Editing an antibody Fv against a cupin domain protein

The target is a cupin domain-containing protein from Flavobacteriales: MIRYNQLDSLHDSTKSLSVNVLFEGKEGVTRSLQINKDGILAEHITKTDAILICVTGEVVYEDEKNNLKTLKAGDFYKIEPQVKHWVKGIENSQLLLIK

The starting Fv has a heavy chain (HC) and a light chain (LC), each numbered sequentially: VH: EVQLVQSGAEVKKPGASVKVSCKASGYRFKFQGIYWVRQAPGQGLEWIGEIFVRYRGTNFNEKFKSRATLTVDTSTSTAYLELSSLRSEDTAVYYCARPLEIGYWGQGTLVTVSS VL: DIQMTQSPSSLSASVGDRVTITCKASQNIGDELAWFQQKPGKAPKGLIRSDSDLESGVPSRFSGSGSGTDFTLTISSLQPEDFATYYCQQYYYTPPTFGQGTKVEIK

Backbone model:
């Protein structure tokens, strides 16, 4: 069955990390992230508030303030501005980063 | 004070491998990443890849993915780049750097690949 | 990969001049852009992160501005130690990519 407008169709499935723009709004941007099992979104800082949402799969969010959160499908985490963070794939995952 | 100190210059023949070290001091090595960047003579900067020490997770520029290996030794706070199947066009200065604290780069390691 | 295009490729200027270097990304990179300075025989040195945030110890004559695809590095009053090559870098997408460089030379 072919399903249109699927997050995974925005990415090369062989890449352990892939980031693309899903939607550019007037005030912000939503990015689609693919993080496969054992993939890593290495350390990042956001300048503004951001929300990371796990749509499918499972990842671990961790930051320099010692917050550690496992995100499964439907889970989200509000990322504090100027706080260094990173995200590791536990299962092949599709996520949204909303700013 | 944060420092990144790299191993010395190397001369290699085509087909060989090279392993460049980058010793970090002055910060918590385990919770940081390391970028590797190279610069061929008279050329711009080219990102090779990164390793995030805590999980040893890596990301590569696809150009190098089949030939580059990034490792770390947390007991000595040292990161390593190994590049195999060297060619003359791999002649460059190789740098390690901090991803987010962009003022901190190693001094560079010249790798010369010649027949 | 995101292409970063700098303008100009080189320029000649005198001490005291205002210098402007531009960097254009092939796609929207938000504000995740850095500027680096490199002098001959030296490692690059980061000047600005997140488009406009000066790194510690960087003189205030350096400033960055822009967003999305168009970014500018400005040196308000060029000093003798500012003759160098300048690179922009995006880190919004993997792999991070650099511009080709802008060489600032003494006139």
């Amino acid at each position: 069955m072919i399903r249109y407008n699927q997050l995974d169709s925005l990415h090369d499935s062989t890449k352990s990390l892939s980031v693309n723009v899903l939607f550019e709004g007037k005030e912000g941007v939503t990015r689609s992230l693919q993080i496969n099992k054992d993939g890593i979104l290495a350390e990042h800082i956001t300048k503004t508030d951001a929300i990371l949402i796990c749509v499918t799969g499972e990842v671990v969010y961790e930051d320099e303030k010692n917050n550690l959160k496992t995100l499964k499908a439907g889970d989200f985490y509000k990322i504090e501005p100027q706080v260094k963070h990173w995200v590791k794939g536990i299962e092949n995952s599709q996520l949204l980063l909303i700013k | 004070e944060v420092q990144l100190v790299q191993s010395g210059a190397e001369v290699k023949k085509p087909g060989a491998s090279v392993k460049v070290s980058c010793k970090a001091s002055g910060y918590r090595f385990k919770f940081q990443g390391i970028y590797w960047v190279r610069q061929a003579p008279g050329q711009g900067l080219e990102w090779i890849g990164e390793i995030f020490v805590r999980y040893r997770g890596t990301n590569f520029n696809e150009k190098f993915k089949s030939r580059a290996t990034l490792t770390v030794d947390t007991s000595t706070s040292t990161a390593y780049l190994e590049l195999s199947s060297l060619r003359s066009e791999d002649t460059a200065v190789y740098y390690c750097a901090r991803p987010l604290e962009i003022g901190y780069w190693g001094q560079g390691t010249l790798v010369t690949v010649s027949s | 990969d995101i292409q970063m295009t700098q303008s100009p490729s080189s320029l000649s200027a005198s001490v005291g001049d205002r210098v402007t270097i531009t960097c254009k990304a092939s796609q929207n990179i938000g504000d995740e852009l850095a500027w680096f300075q490199q002098k001959p025989g030296k490692a690059p040195k980061g000047l600005i992160r997140s488009d406009s945030d000066l790194e510690s110890g960087v003189p205030s004559r350096f400033s960055g501005s822009g967003s999305g695809t168009d970014f500018t590095l400005t040196i308000s009053s060029l000093q003798p130690e500012d003759f160098a090559t300048y690179y922009c870098q995006q880190y919004y997408y993997t792999p991070p990519t650099f511009g080709q460089g802008t060489k600032v030379e003494i006139k």

Every structure and effect described here comes from a computational prediction, and none has been measured.

What does HC Q32S, in CDR-H1, do to the starting design? Predicted affinity is much higher. The glutamine hydrogen-bonds to target K84, whereas the shorter serine bonds to target E43. A small polar side chain may fit more easily beside these charged loop residues. This candidate becomes the template, the best design so far, on which later edits are made and judged.

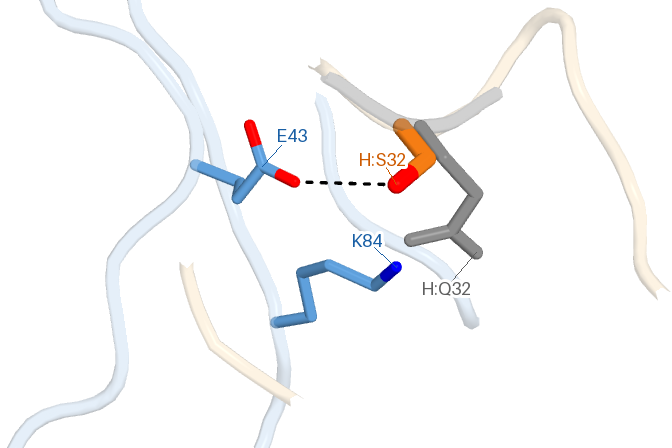
HC Q32S beside target E43 and K84, with the old side chain gray, the new one orange and target residues blue. Dashes in these pictures mark polar contacts in a single prediction; the text follows the consensus of the predictions, so the two can differ.

How does HC F52R fare in CDR-H2? It scores far below the template. The phenylalanine lies against target I40, A42, E43 and W86, but with arginine the model finds no reliable binding arrangement. Despite the nearby acid, this largely nonpolar patch probably suits a ring better than a flexible, charged chain. HC F52 stays.

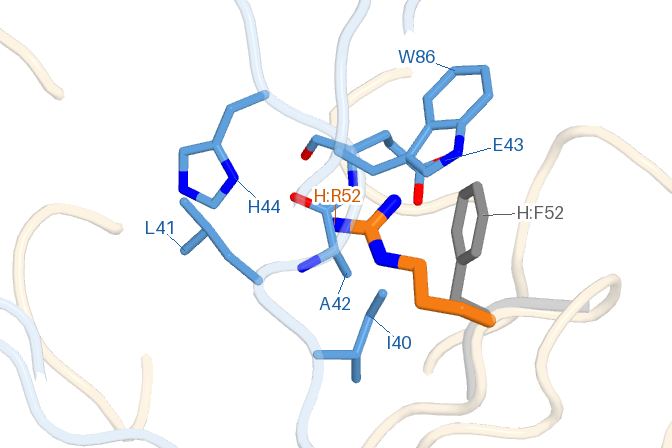
HC F52R, laid onto the template's pose, with target I40, A42, E43 and W86.

Does HC L100I, in CDR-H3, make a difference? It is predicted to be neutral. Isoleucine covers target E43, H44, I45 and K84 just as leucine does, so either branching pattern seems acceptable. The bond from HC S32 to target E43 is among the contacts lost elsewhere, at no apparent net cost. The template is unchanged.

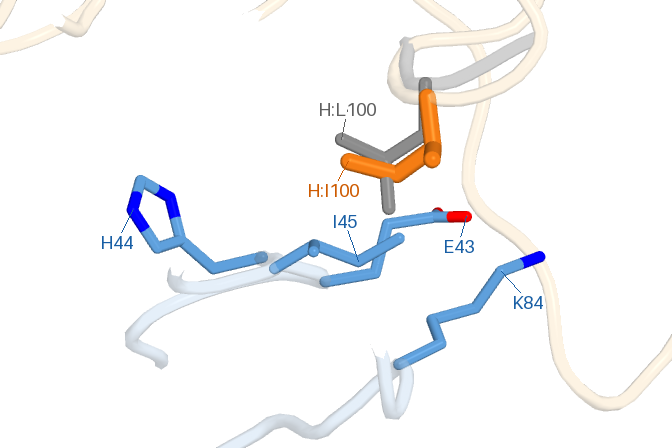
HC L100I against target E43, H44, I45 and K84.

What follows from adding a methyl group with HC S32T? Computed binding goes down sharply. Serine's hydrogen bond to target E43 gives way to a glancing contact, and new bonds to target T14 and S16 do not compensate. Since serine outperforms both glutamine and threonine, space may be tight here, with little room for length or branching. Serine is kept.

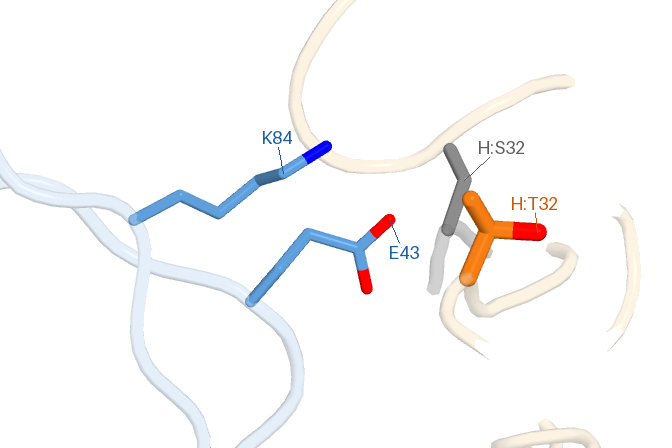
HC S32T near target E43 and K84.

What happens with LC S50A in CDR-L2? The candidate scores level with the template and is not adopted. Both residues rest against target K47 and hydrogen-bond to it through their backbone. That bond needs no hydroxyl, which probably explains the tolerance.

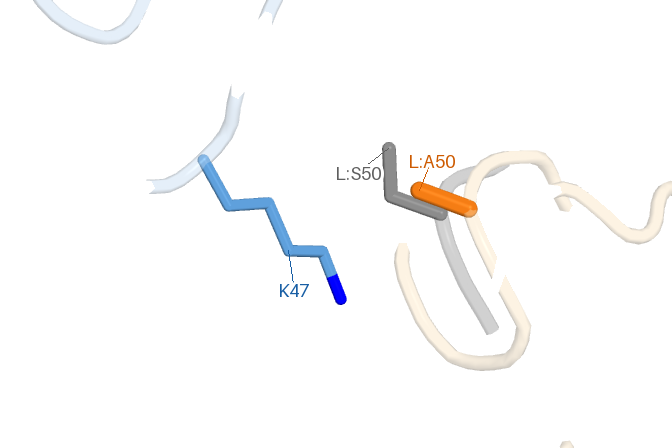
LC S50A next to target K47.

How do HC S32I, HC F52L, HC L100F and LC Y92R perform together? The predicted effect is strongly negative, and all are discarded. No dependable pose emerges to replace the old contacts, which include HC F52 on target W86 and LC Y92 on target V21 and R31. Isoleucine may crowd HC position 32, and the new arginine may repel target R31, but no single edit can be blamed.

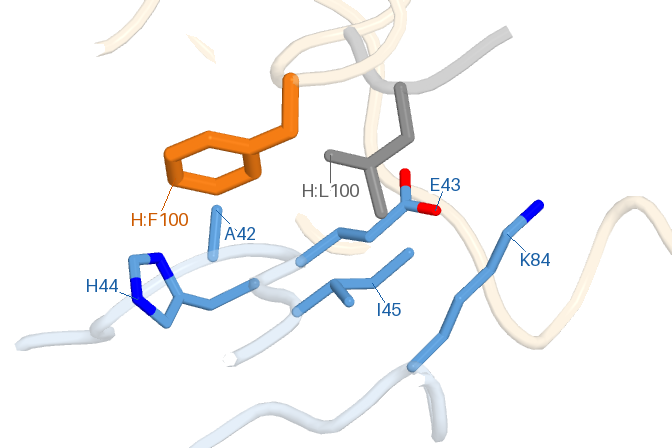
HC L100F with target A42, E43, H44, I45 and K84.

What comes of removing a hydroxyl with LC Y92F in CDR-L3? Predicted affinity is higher. Both rings sit on target V21 and R31, while HC S32 switches its hydrogen bond from target E43 to K84. A wholly nonpolar ring may suit the valine and the arginine's hydrocarbon stem, though the contacts alone do not explain the gain. LC F92 joins the template.

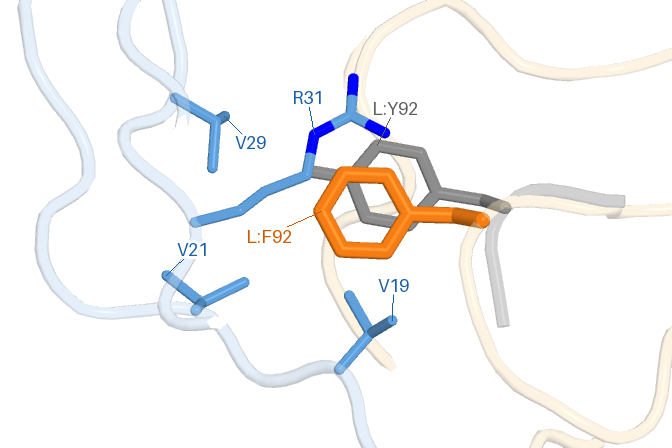
LC Y92F with target V19, V21, V29 and R31.

What is the result of pairing HC F31K with LC P96Y? Computed binding hardly moves. The CDR-H1 lysine keeps phenylalanine's packing on target W86 and trades a backbone bond to target K84 for a bond to target N66. The tyrosine only grazes target L17, where proline had no steady contact. Gains and losses elsewhere may cancel, and neither edit is retained.

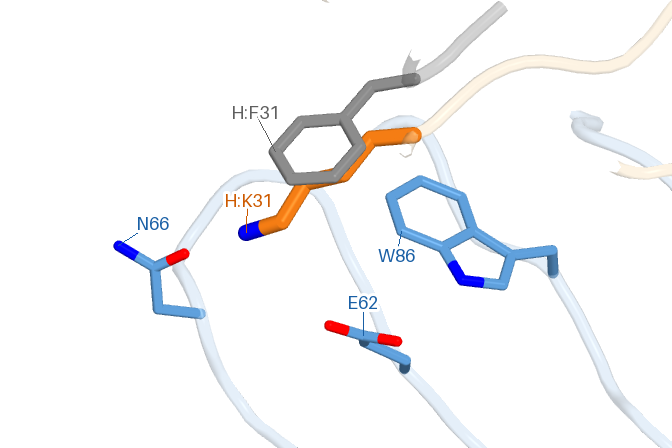
HC F31K with target E62, N66 and W86.

How does the Fv respond to LC S50K with LC T94K? The pair is predicted to be highly deleterious. LC position 50 keeps its backbone bond to target K47, and position 94 goes from brushing target L17 to packing on it, so these contacts do not account for the drop. Repulsion is plausible, since the light chain faces target K15 and K47. Both lysines are rejected.

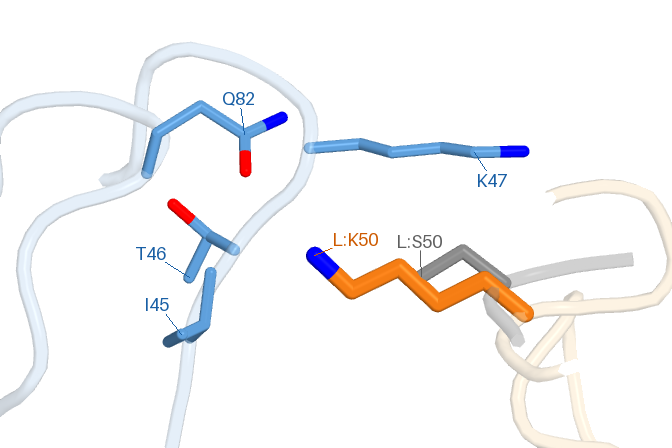
LC S50K near target I45, T46, K47 and Q82.

What does HC E101L do in CDR-H3? It scores far below the template. The glutamate sits close to the like-charged target E43 but forms a salt bridge with target K84, whereas leucine makes no lasting contact. The bridge appears to be worth more than relief from the repulsion, so glutamate stays.

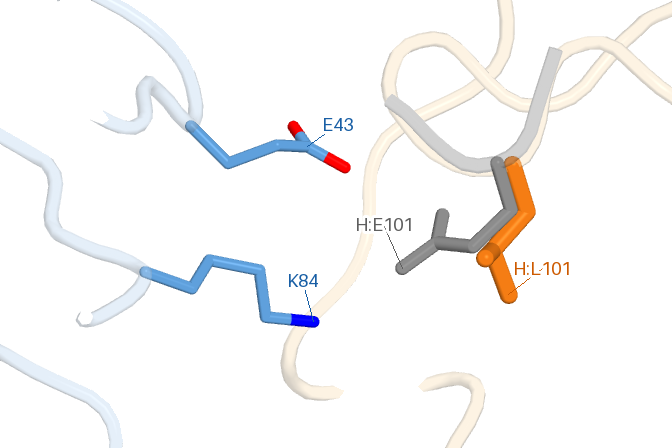
HC E101L near target E43 and K84.

Where do LC E32D and LC Y93D take the design? Computed binding goes up. In CDR-L1, the shorter acid keeps the salt bridge to target R31 but loses the one to target K99. In CDR-L3, tyrosine only skims target V19, N20 and V21, while aspartate pairs with target K15 and hydrogen-bonds to the V19 backbone. CDR-H2 also gains bonds to target S16 and D38. Matching the lysine's charge plausibly helps, though the edits are not separated. Both enter the template.

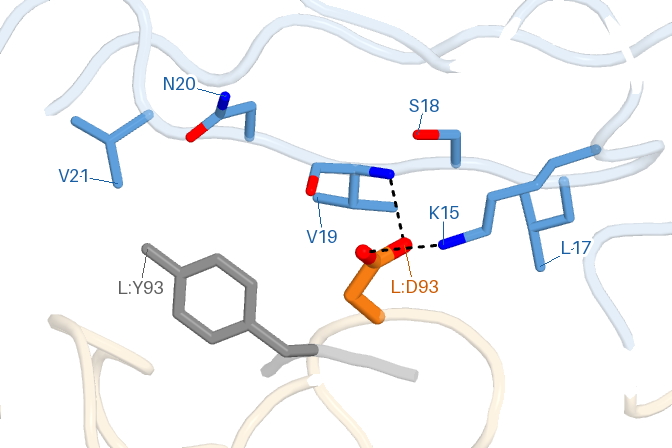
LC Y93D beside target K15 and the stretch from L17 to V21.

What is the combined effect of HC F31K, HC R54K, HC L100F and LC G30D? It is predicted to be beneficial. HC K31 still lies on target W86, adding a salt bridge to target E62 and a hydrogen bond to target N66. HC K54 preserves arginine's bridge to that same glutamate. HC F100 reaches target H44 as well as E43, I45 and K84. Where glycine scarcely met target R31, LC D30 packs on target V29 and bridges to R31 and K99. Better charge matching is a reasonable inference, but the credit belongs to the group, and all are carried forward.

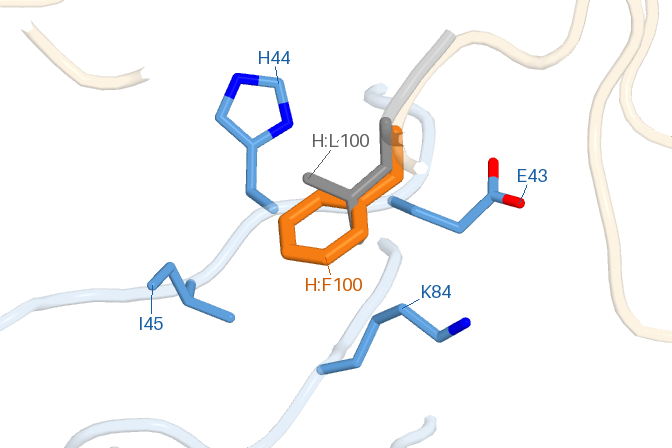
HC L100F against target E43, H44, I45 and K84.

How does a candidate with HC K31I, HC E50F, LC S50D and LC F92S compare? Predicted affinity is lower. HC I31 keeps target W86 but gives up E62 and N66. HC F50 packs on target I40 and A42, improving on glutamate's faint contact, and LC D50 retains the backbone bond to target K47. LC S92 loses nearly all of the ring's coverage of target V19, N20, V21 and R31. The losses may outweigh the new packing, and the template stands.

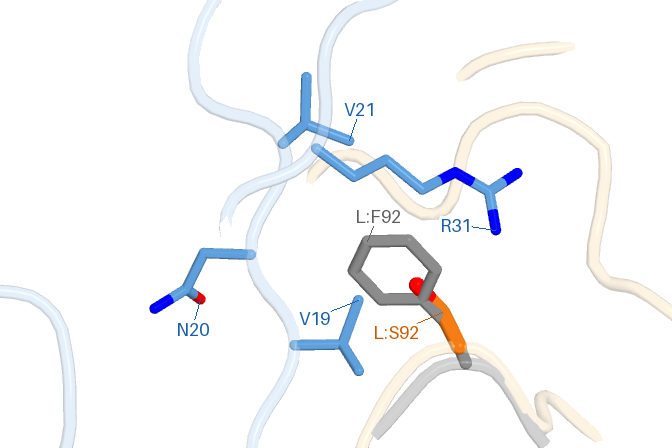
LC F92S with target V19, N20, V21 and R31.

What about HC N59S with LC D93R? Computed binding goes down steeply. In CDR-H2, asparagine bonds to target S16 and the I40 backbone and packs on target L17, while serine holds none of these. Neighboring HC T58 loses its bonds too. The arginine finds target S18 and N20 but forfeits the salt bridge to target K15. Either loss could be responsible, and neither edit is kept.

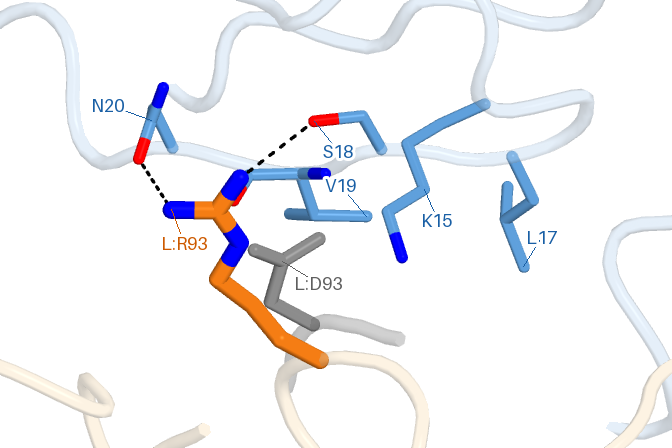
LC D93R with target K15, L17, S18, V19 and N20.

Does the reversion LC D32E matter? The predicted effect is negligible. Both acids pair with target R31, and glutamate's added hydrogen bond to target H44 brings no net gain. Length seems unimportant here, which suggests that LC Y93D drove the earlier paired improvement, although the background has since changed. Aspartate remains.

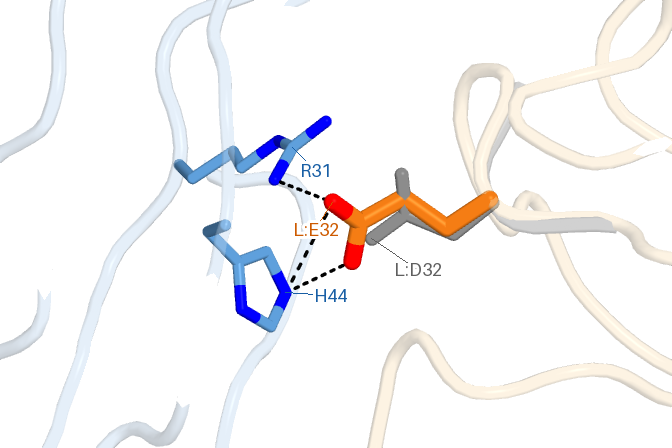
LC D32E with target R31 and H44.

How do LC D30Y and LC D93E fare? They score below the template. Tyrosine packs on target V21, E24 and V29 and hydrogen-bonds to E24, but sacrifices the bridges to target R31 and K99. Glutamate keeps aspartate's charge yet only brushes target K15 and loses the bond to the V19 backbone. Precise placement of the acids probably matters more than extra packing, and both aspartates stay.

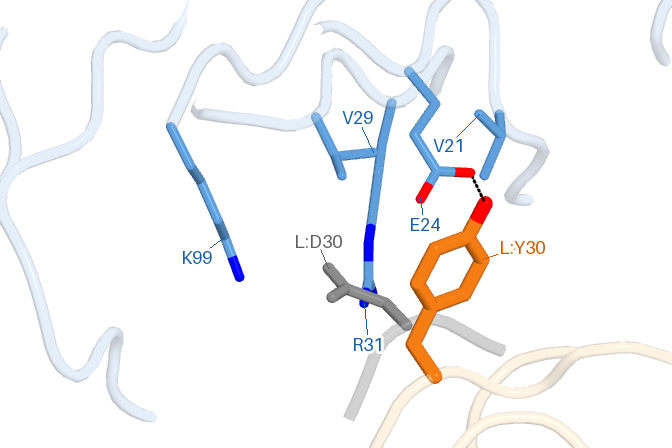
LC D30Y with target V21, E24, V29, R31 and K99.

What results from HC K31N with LC T94I? The pair is predicted to be neutral and is set aside. Asparagine keeps target W86 while losing E62 and N66. Isoleucine lacks threonine's bond to the target L17 backbone, but keeps the backbone bond to target K15 and packs on both residues. Unless the edits offset each other, the lysine's polar contacts are dispensable.

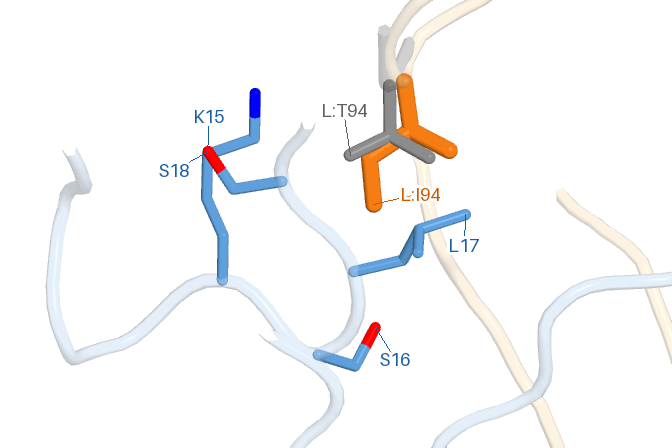
LC T94I with target K15, S16, L17 and S18.

What happens under HC K54S, HC N59V, LC D53N and LC F92Y? Predicted affinity is much lower. HC S54 loses the salt bridge to target E62, and LC N53 loses the one to target K47. HC V59 packs on target L17 and I40 without asparagine's hydrogen bonds, while LC Y92 keeps target V19 and R31 but slips off N20 and V21. The lost polar contacts probably add up, though their shares are unknown. The candidate is dropped.

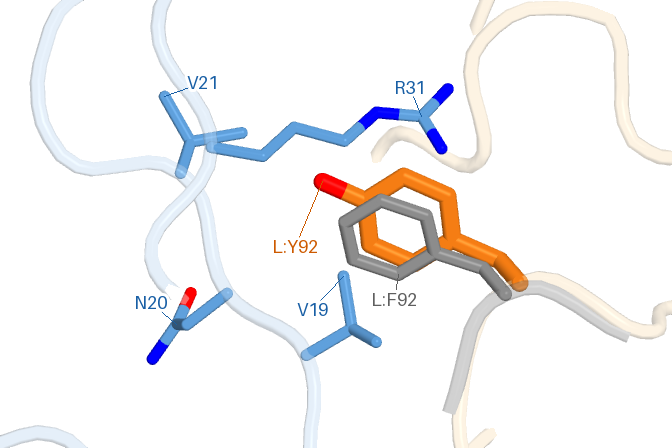
LC F92Y with target V19, N20, V21 and R31.

The best design overall carries HC F31K, Q32S, R54K and L100F with LC G30D, E32D, Y92F and Y93D. It scores far above the start, and its interface is predicted with confidence.

Its sequence is: VH: EVQLVQSGAEVKKPGASVKVSCKASGYRFKKSGIYWVRQAPGQGLEWIGEIFVKYRGTNFNEKFKSRATLTVDTSTSTAYLELSSLRSEDTAVYYCARPFEIGYWGQGTLVTVSS VL: DIQMTQSPSSLSASVGDRVTITCKASQNIDDDLAWFQQKPGKAPKGLIRSDSDLESGVPSRFSGSGSGTDFTLTISSLQPEDFATYYCQQYFDTPPTFGQGTKVEIK

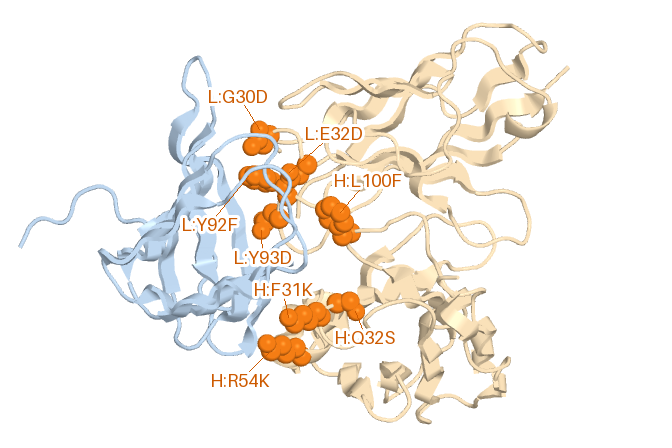
The final complex, with the target pale blue, the binder pale orange and side chains that differ from the start as orange spheres.

For this target, single edits give the clearest lessons. The predictions favor a small serine at HC 32, phenylalanine at HC 52 against target I40 and W86, glutamate at HC 101 opposite target K84, and phenylalanine over tyrosine at LC 92 against target V21 and R31. HC 100 accepts various hydrophobic side chains, LC 50 takes serine or alanine, and LC 32 takes either acid.

With less certainty, the grouped edits favor acids at LC 30, 53 and 93, facing target R31, K99, K47 and K15, with aspartate in each case. They also support a basic residue at HC 54 for target E62, and asparagine at HC 59 to bond with target S16 and the I40 backbone. HC 31 seems more permissive, since every side chain tried there reaches target W86.

The predictions disfavor bulk or branching at HC 32, arginine at HC 52, new positive charge on the light chain's binding face, and giving up the salt bridges of HC 101 or the light-chain acids.